# Refining a nanobody against SecB

On the preprotein translocase subunit SecB from Coprobacillus cateniformis, this nanobody covers a β-strand and a nearby glutamate-rich stretch of loop and helix near the C-terminus. The surface offers backbone hydrogen bonds, hydrophobic patches and negative charge.

Target sequence: MLEYTIQDHEVIRNQFEVNQNNEHVNENLELDISGEIAVPTYDNNSNDIQVNIILTLGNDETRFKFLIETVTIISLLNQVSDIEQNCSDIAIQKTIETSNQILKIYNFNDITIPLPETASEIFES

Starting nanobody sequence: QVQLQESGGGLVQAGGSLRLSCAASGSISSILLWDWDRQAPGKQRELVATIYRRGGTEYADSVKGRFTISRDNAKNTVYLQMNSLKPEDTAVYYCNAFVKPSPGKFVIYWGQGTQVTVSS

In silico complex, binder last:
Amino acid sequence: MLEYTIQDHEVIRNQFEVNQNNEHVNENLELDISGEIAVPTYDNNSNDIQVNIILTLGNDETRFKFLIETVTIISLLNQVSDIEQNCSDIAIQKTIETSNQILKIYNFNDITIPLPETASEIFES
Amino acid sequence: QVQLQESGGGLVQAGGSLRLSCAASGSISSILLWDWDRQAPGKQRELVATIYRRGGTEYADSVKGRFTISRDNAKNTVYLQMNSLKPEDTAVYYCNAFVKPSPGKFVIYWGQGTQVTVSS
């Protein structure tokens, strides 16, 4: 059983543009998720794992375009064998949750980014 | 491109049942999950049910025990079995498919919606 705490979750970039041209917009939304993970080194004084996620949704042809970049700091409370996958899952879930809150703020209540079951589904070919 | 088409909506009396279907056509690569949402007039859209690629399901509390999501991968079709229907289930029901054409990229497809009306 994975046990962890989220020490910090911070939005370091947030760019949201509503498309004011309301004719013939593409209703299909492209979602792109990327990121990188920094695992603590022996001399770093920190056992926290940092995950940076960049998420984009939509483009100039859709109802809006949205970019968010987050930093999530995770403390693992037990030993796990697959730190990168587990921490990526946590950070992506938090980033999607934050993104869905931002969508509600902009009144795009009919759009919810789903949570994948695992991060491996996002990045496997 | 993928197109989603819902069917199976209609008028039913309270306590009745309906089965919604949503078929995907076009060039379909990898569907990670299907959602059913609904929207009643004047209300926000509500997630009703999700089925994941590996078969896991999740339901809104308001429909647990009454609704069942299922799928037929050979037909690229998702279903929503709605039992014990109540007037508050009246809404337009939408299917959504989340498709992954390449690593890290997704496309969200929406159906056109099908009306479900539950009379008392």

All structures and binding changes here come from a prediction model's assessment of each variant, not from measurement. Numbering is sequential along each chain, with no antibody scheme, and residues belong to the nanobody unless labelled as the target's. Each trial modifies the current lead, the best design so far.

## Trial 1: G56T

The G56T variant's affinity is estimated to be higher than that of the starting design. In CDR2, G56 only grazes target E117. Threonine adds a hydroxyl group and forms a hydrogen bond to that glutamate, which probably explains the gain. G56T is carried forward.

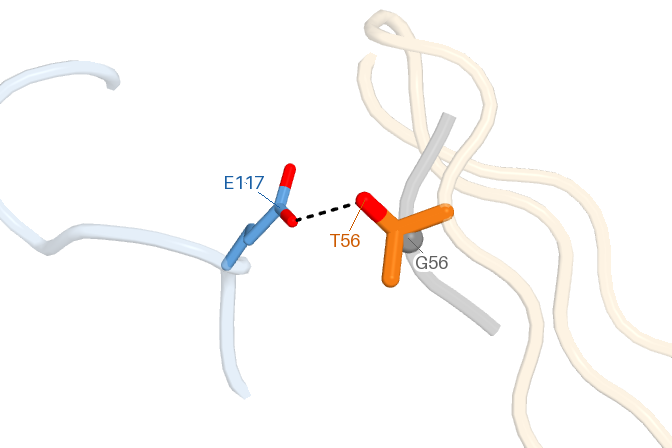
G56T beside target E117, with the old residue in gray, the new in orange and the target in blue. Here and below, any dashes link polar atoms that lie close in one sampled model; a bond that most other predictions lack is treated as absent in the text.

## Trial 2: K100Y

As a variant of the current lead, K100Y is predicted to be a far weaker binder. K100, in CDR3, hydrogen-bonds to the backbone of target E121 and E124 and rests against target E121 and I122. Lysine's ammonium group suits the exposed carbonyls at a helix end, a role a rigid, neutral tyrosine probably fills poorly. The variant has no reliable bound structure and is dropped.

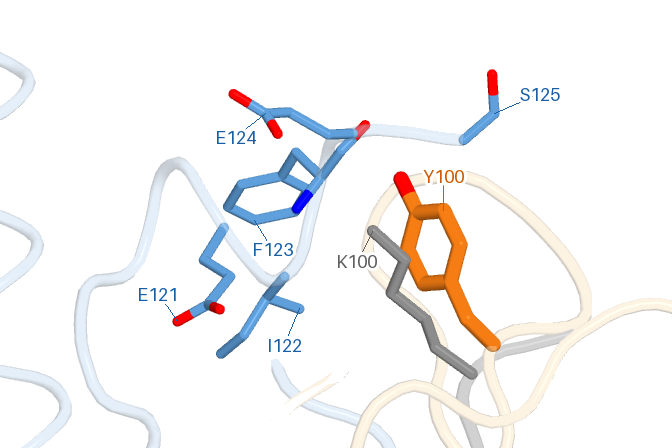
K100Y with target residues E121 through S125.

## Trial 3: Y52W+K100R

Set against the current lead, Y52W+K100R shows far inferior computed binding. In the lead, Y52 of CDR2 lies against target E117, while K100 holds the helix end. Both replacements are bulkier and may fit poorly, but the complex is too uncertain to show which is responsible. Neither is kept.

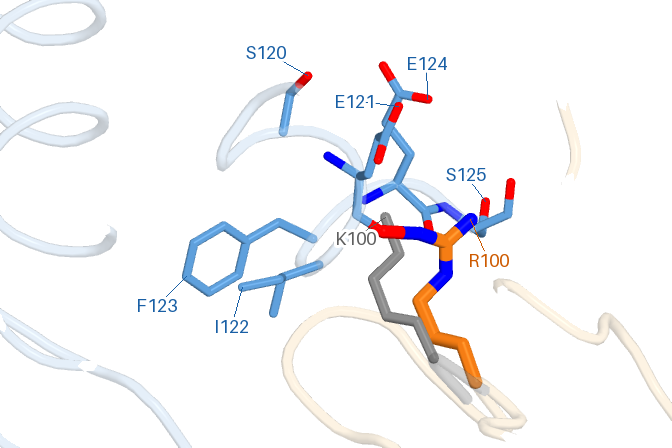
K100R with target residues S120 through S125.

## Trial 4: L33A+R53K

Carrying L33A+R53K, the nanobody is impaired in predicted binding. In CDR1, alanine still touches target P114, as leucine does. In CDR2, R53 forms salt bridges with target E121 and E124, whereas lysine, lacking arginine's broad charged group, reaches only the latter. The missing bridge or the smaller hydrophobic side chain could explain the loss, and the lead stands.

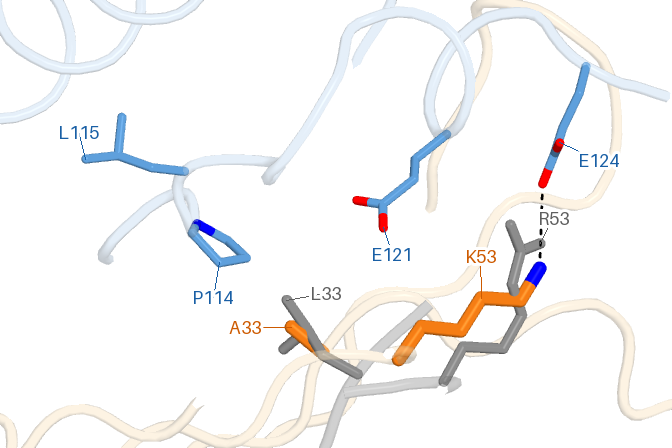
L33A+R53K with target P114, L115, E121 and E124.

## Trial 5: R54P

The affinity of R54P is estimated to be far lower than that of the current lead. R54, in CDR2, only brushes target E117, T118, E121 and E124, so its contacts explain little. Proline may distort the loop that presents Y52 and R53, though no dependable structure confirms this. The mutation is rejected.

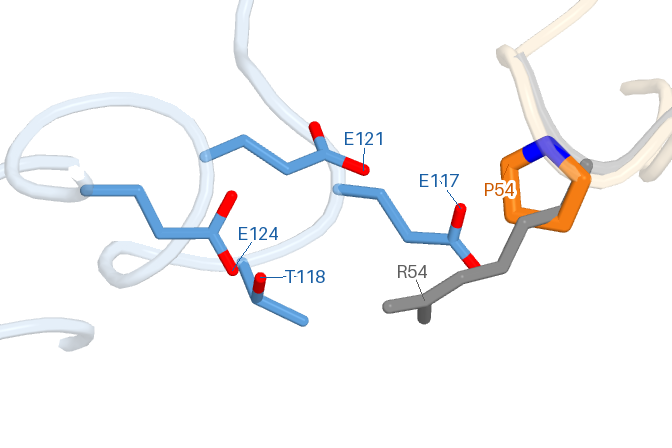
R54P with target E117, T118, E121 and E124.

## Trial 6: Y52H+Y109Q

Y52H+Y109Q is expected to be a much weaker binder than the current lead. Y52 meets target E117, and Y109 in CDR3 meets target N28. The smaller, more polar replacements may offer too little packing surface, but the variant cannot be placed with confidence. Both are discarded.

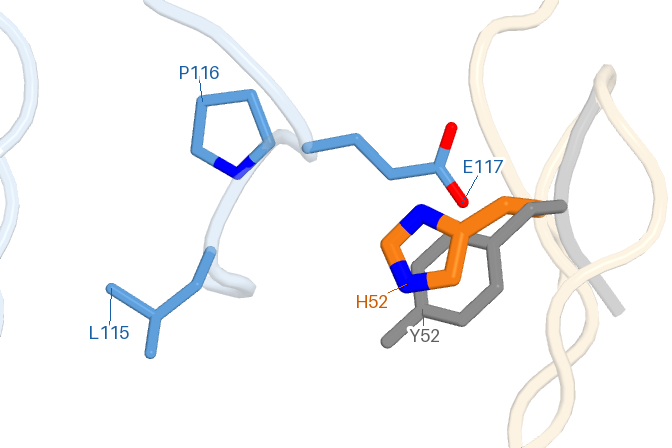
Y52H with target L115, P116 and E117.

## Trial 7: Y52D+T56S

Compared with the current lead, Y52D+T56S has greatly inferior modelled binding. Both original residues engage target E117, Y52 by packing and T56 by a hydrogen bond. Aspartate could repel that glutamate, although no trustworthy complex emerges and the serine's share is unknown. The lead is unchanged.

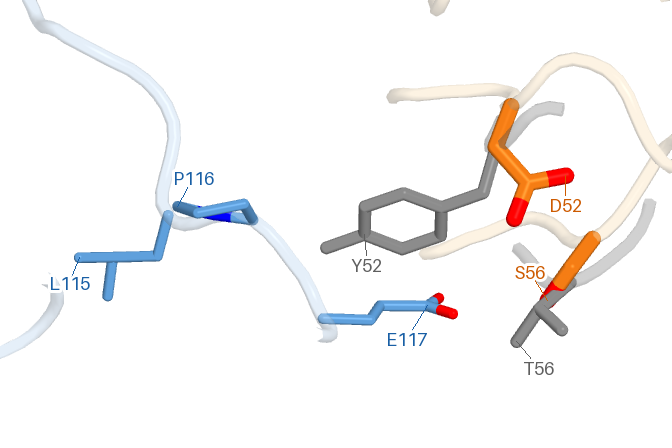
Y52D+T56S with target L115, P116 and E117.

## Trial 8: R54K+F106L

With R54K+F106L, the nanobody is improved in predicted binding. K54 remains peripheral, skimming target E117. In CDR3, L106 keeps the backbone hydrogen bond to target L31 and the hydrophobic packing with target L31 and I122, but here lacks phenylalanine's contact with target I33. K100 also stops packing against target E121. These contacts do not explain the gain, and both mutations are carried forward.

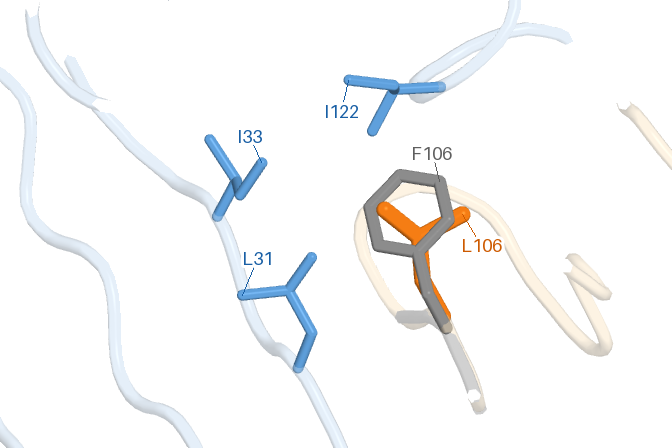
F106L with target L31, I33 and I122.

## Trial 9: I108L+Y109W

The affinity of I108L+Y109W is estimated to exceed that of the current lead. In CDR3, L108 preserves isoleucine's backbone bond to target L29 and its contact with target P114. The larger ring of W109 covers target E27 as well as N28. Nearby, V107 gains contact with target N28, and framework W110 gains a backbone bond to target E27, suggesting more extensive strand pairing. Both mutations join the lead.

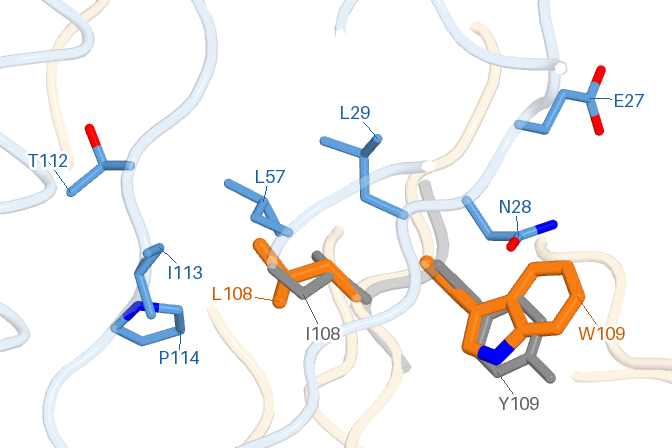
I108L+Y109W with target residues including E27, N28, L29 and P114.

## Trial 10: P103I

As a variant of the current lead, P103I is computed to be a far weaker binder. P103, in CDR3, sits against target F123, whereas isoleucine finds no stable partner. Although L108 gains contact with target I113, G104 loses its backbone bond to target I33, and K100 loses its hold on target E121 and I122. Proline's rigid ring probably shapes the loop, and it stays.

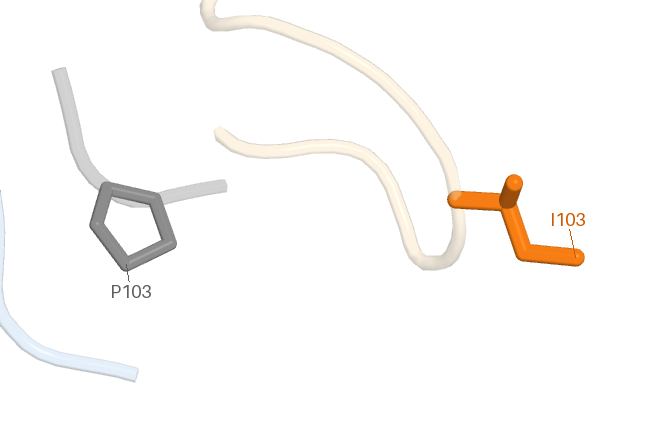
P103I, with the old nanobody superimposed on the new pose.

## Trial 11: K100Y+W109Y

Set against the current lead, K100Y+W109Y is far inferior in predicted binding. Y100 bonds to the backbone of target E121 and I122 rather than E121 and E124, and Y109 no longer reaches target E27. Three other interactions disappear: R53's salt bridge with target E121, P103's packing with target F123 and G104's bond to target I33. The disturbance seems to spread across the interface, and the pair is dropped.

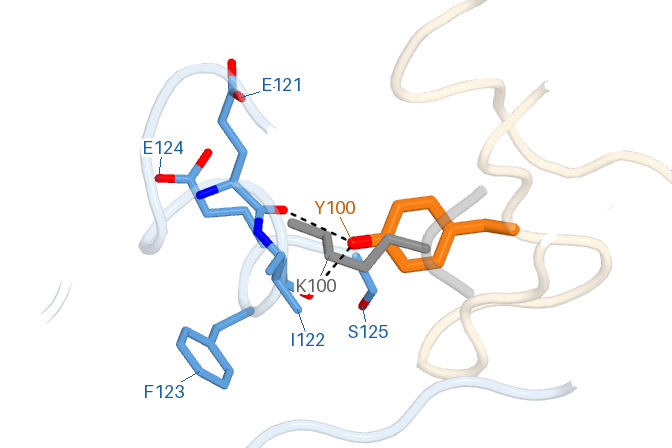
K100Y with target residues E121 through S125.

## Trial 12: F98L+V107K

Carrying F98L+V107K, the nanobody is essentially unchanged in modelled binding. In CDR3, F98 spans target L31, P114 and P116, of which leucine retains only P114. Residue 107 shifts from target N28 to E30, and W110 loses its backbone bond to target E27. Lysine near a glutamate may offset these losses. The lead stays as it is.

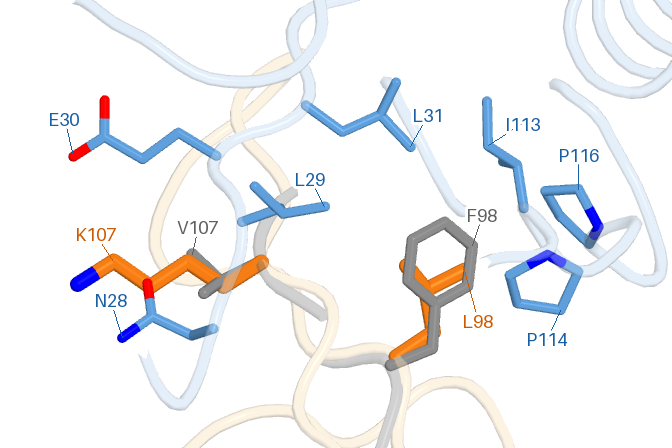
F98L+V107K with target residues including N28, E30, L31, P114 and P116.

## Trial 13: F98L+K100Y

The affinity of F98L+K100Y is estimated to fall far below that of the current lead. L98 misses target P116, and Y100 replaces lysine's two backbone bonds with one to target I122. The R53, P103 and G104 interactions lost in trial 11 vanish again, despite new contacts from K105 and V107 to target E30. K100Y, damaging alone in trial 2, is the likely cause. Neither mutation is kept.

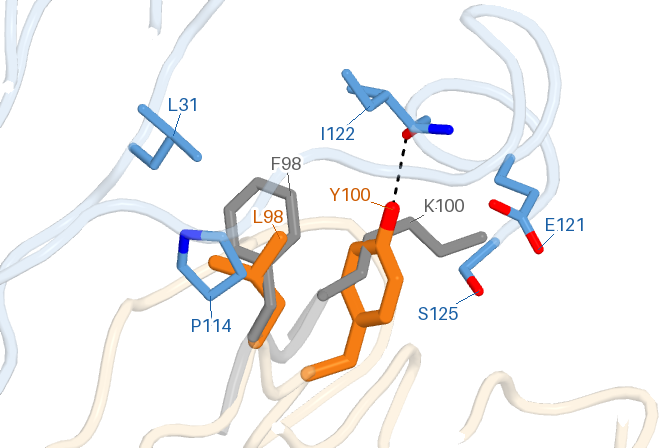
F98L+K100Y with target L31, P114, E121, I122 and S125, the old nanobody superimposed on the new pose.

## Trial 14: R53Y+L106F

R53Y+L106F is predicted to be a much weaker binder than the current lead. Tyrosine cannot form R53's salt bridges with target E121 and E124, while L106F adds bulk beside target L31, I33 and I122. Earlier leads accommodate F106, so the lost charge is the likelier problem, though the bound structure is unresolved. The pair is rejected.

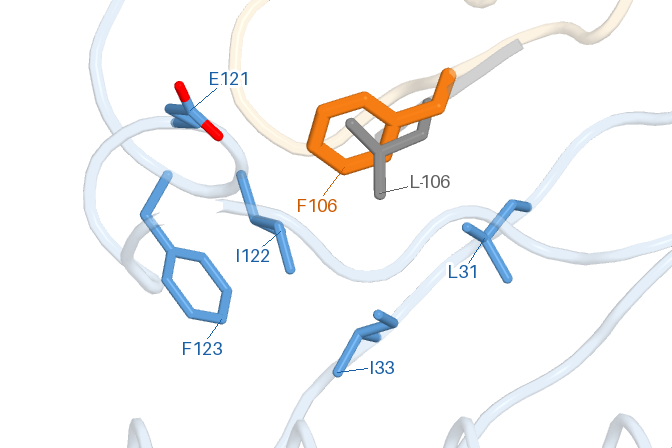
L106F with target L31, I33 and E121 through F123.

## Trial 15: G104Y+W109Y

Compared with the current lead, G104Y+W109Y shows far inferior computed binding. G104, in CDR3, links the target's strand and helix through backbone bonds to I33 and I122, and W109 covers target E27 and N28. Tyrosine may not fit where glycine does, but no reliable complex is available to check. Both mutations are discarded.

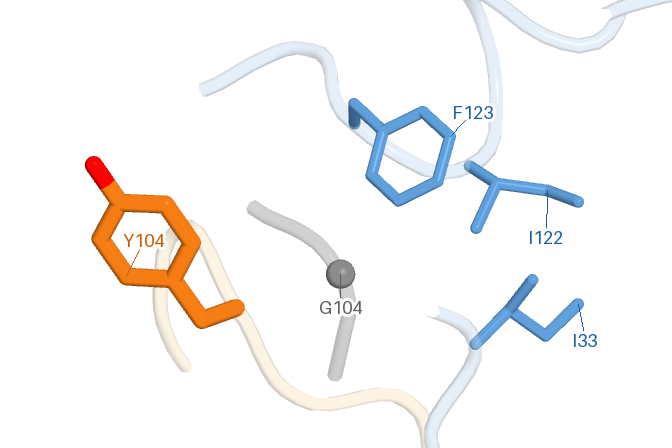
G104Y with target I33, I122 and F123.

## Trial 16: R53M+F98Y

With R53M+F98Y, the nanobody is severely impaired in expected binding. Methionine removes the charge facing target E121 and E124, and tyrosine brings a hydroxyl toward hydrophobic target L31, P114 and P116. Either could be costly, and the variant's placement is uncertain. The lead stands.

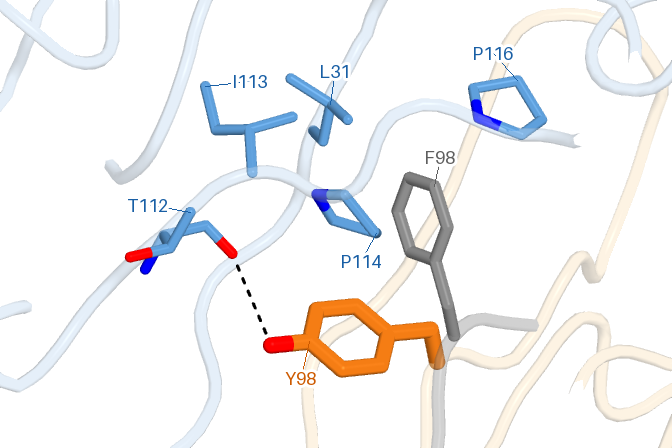
F98Y with target residues including L31, P114 and P116.

## Trial 17: L33R+K100S

The affinity of L33R+K100S is estimated to be far lower than that of the current lead. R33 keeps contact with target P114 and adds a bond to the backbone of target L115. S100 bonds only to target I122, probably being too short to reach lysine's partners. K105 gains contacts with target E30 and D32, but L106 leaves target I122 and W110 loses its bond to target E27. The pair is dropped.

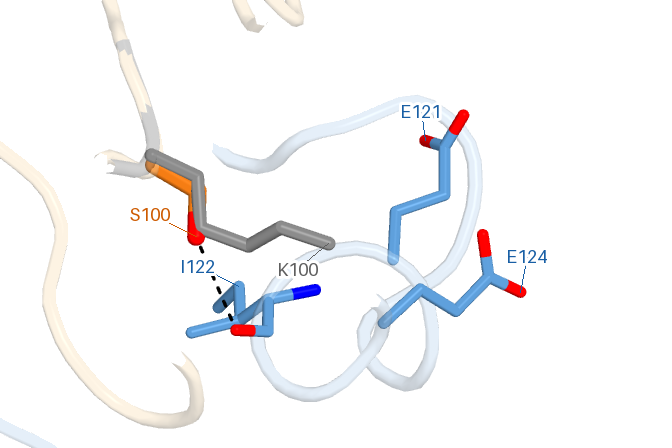
K100S with target E121, I122 and E124.

## Trial 18: W109Y

As a variant of the current lead, W109Y is predicted to be a weaker binder. Tyrosine retains target N28 but not E27. V107 and W110 lose contact with target N28, and W110's backbone bond to target E27 breaks. This single reversion supports a contribution from tryptophan in trial 9, so W109 stays.

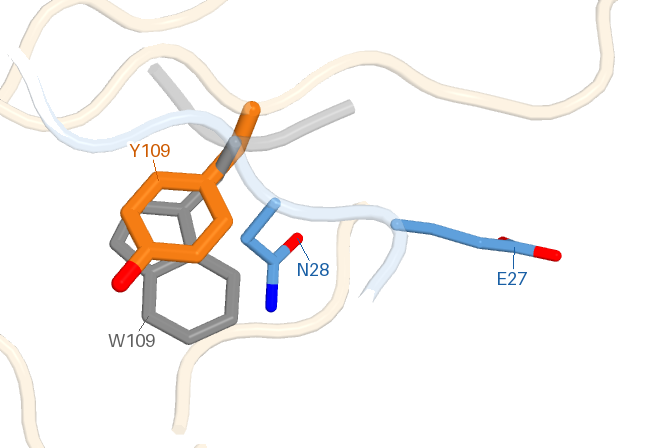
W109Y with target E27 and N28.

## R54K+G56T+F106L+I108L+Y109W

The best design carries these five mutations. Its predicted binding is far better than that of the starting nanobody, and its interface is modelled with moderate confidence.

Final sequence: QVQLQESGGGLVQAGGSLRLSCAASGSISSILLWDWDRQAPGKQRELVATIYRKGTTEYADSVKGRFTISRDNAKNTVYLQMNSLKPEDTAVYYCNAFVKPSPGKLVLWWGQGTQVTVSS

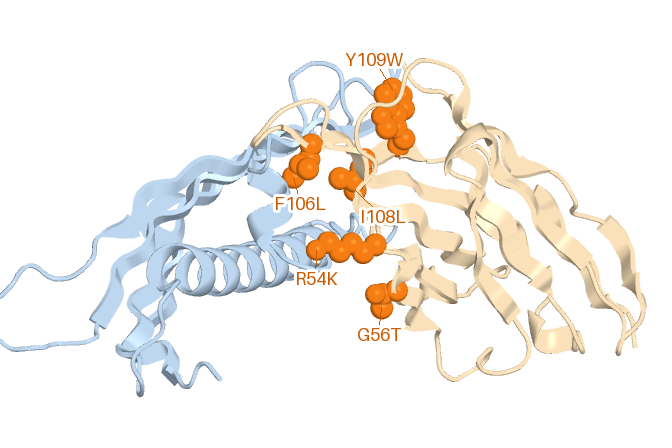
The final complex, with the target pale blue, the nanobody pale orange and the mutated side chains as orange spheres.

## What this surface favors

The predictions favor a binder that pairs its backbone with the target's strand and adjoining loop through G104, L106, L108 and W110. Hydrophobic side chains at 98, 106 and 108 cover the patch around target L31, P114 and I122, and tryptophan outperforms tyrosine at 109. The individual benefits of K54, L106 and L108 remain untested.

Along the acidic stretch, the predictions favor lysine at 100 for the helix-end carbonyls and threonine at 56 for target E117. They also support R53, with its two salt bridges, and Y52, although these are only replaced alongside other mutations. They argue against tyrosine at 100, proline at 54 and isoleucine in place of P103 and, less directly, against bulk at 104 or loss of positive charge at 53.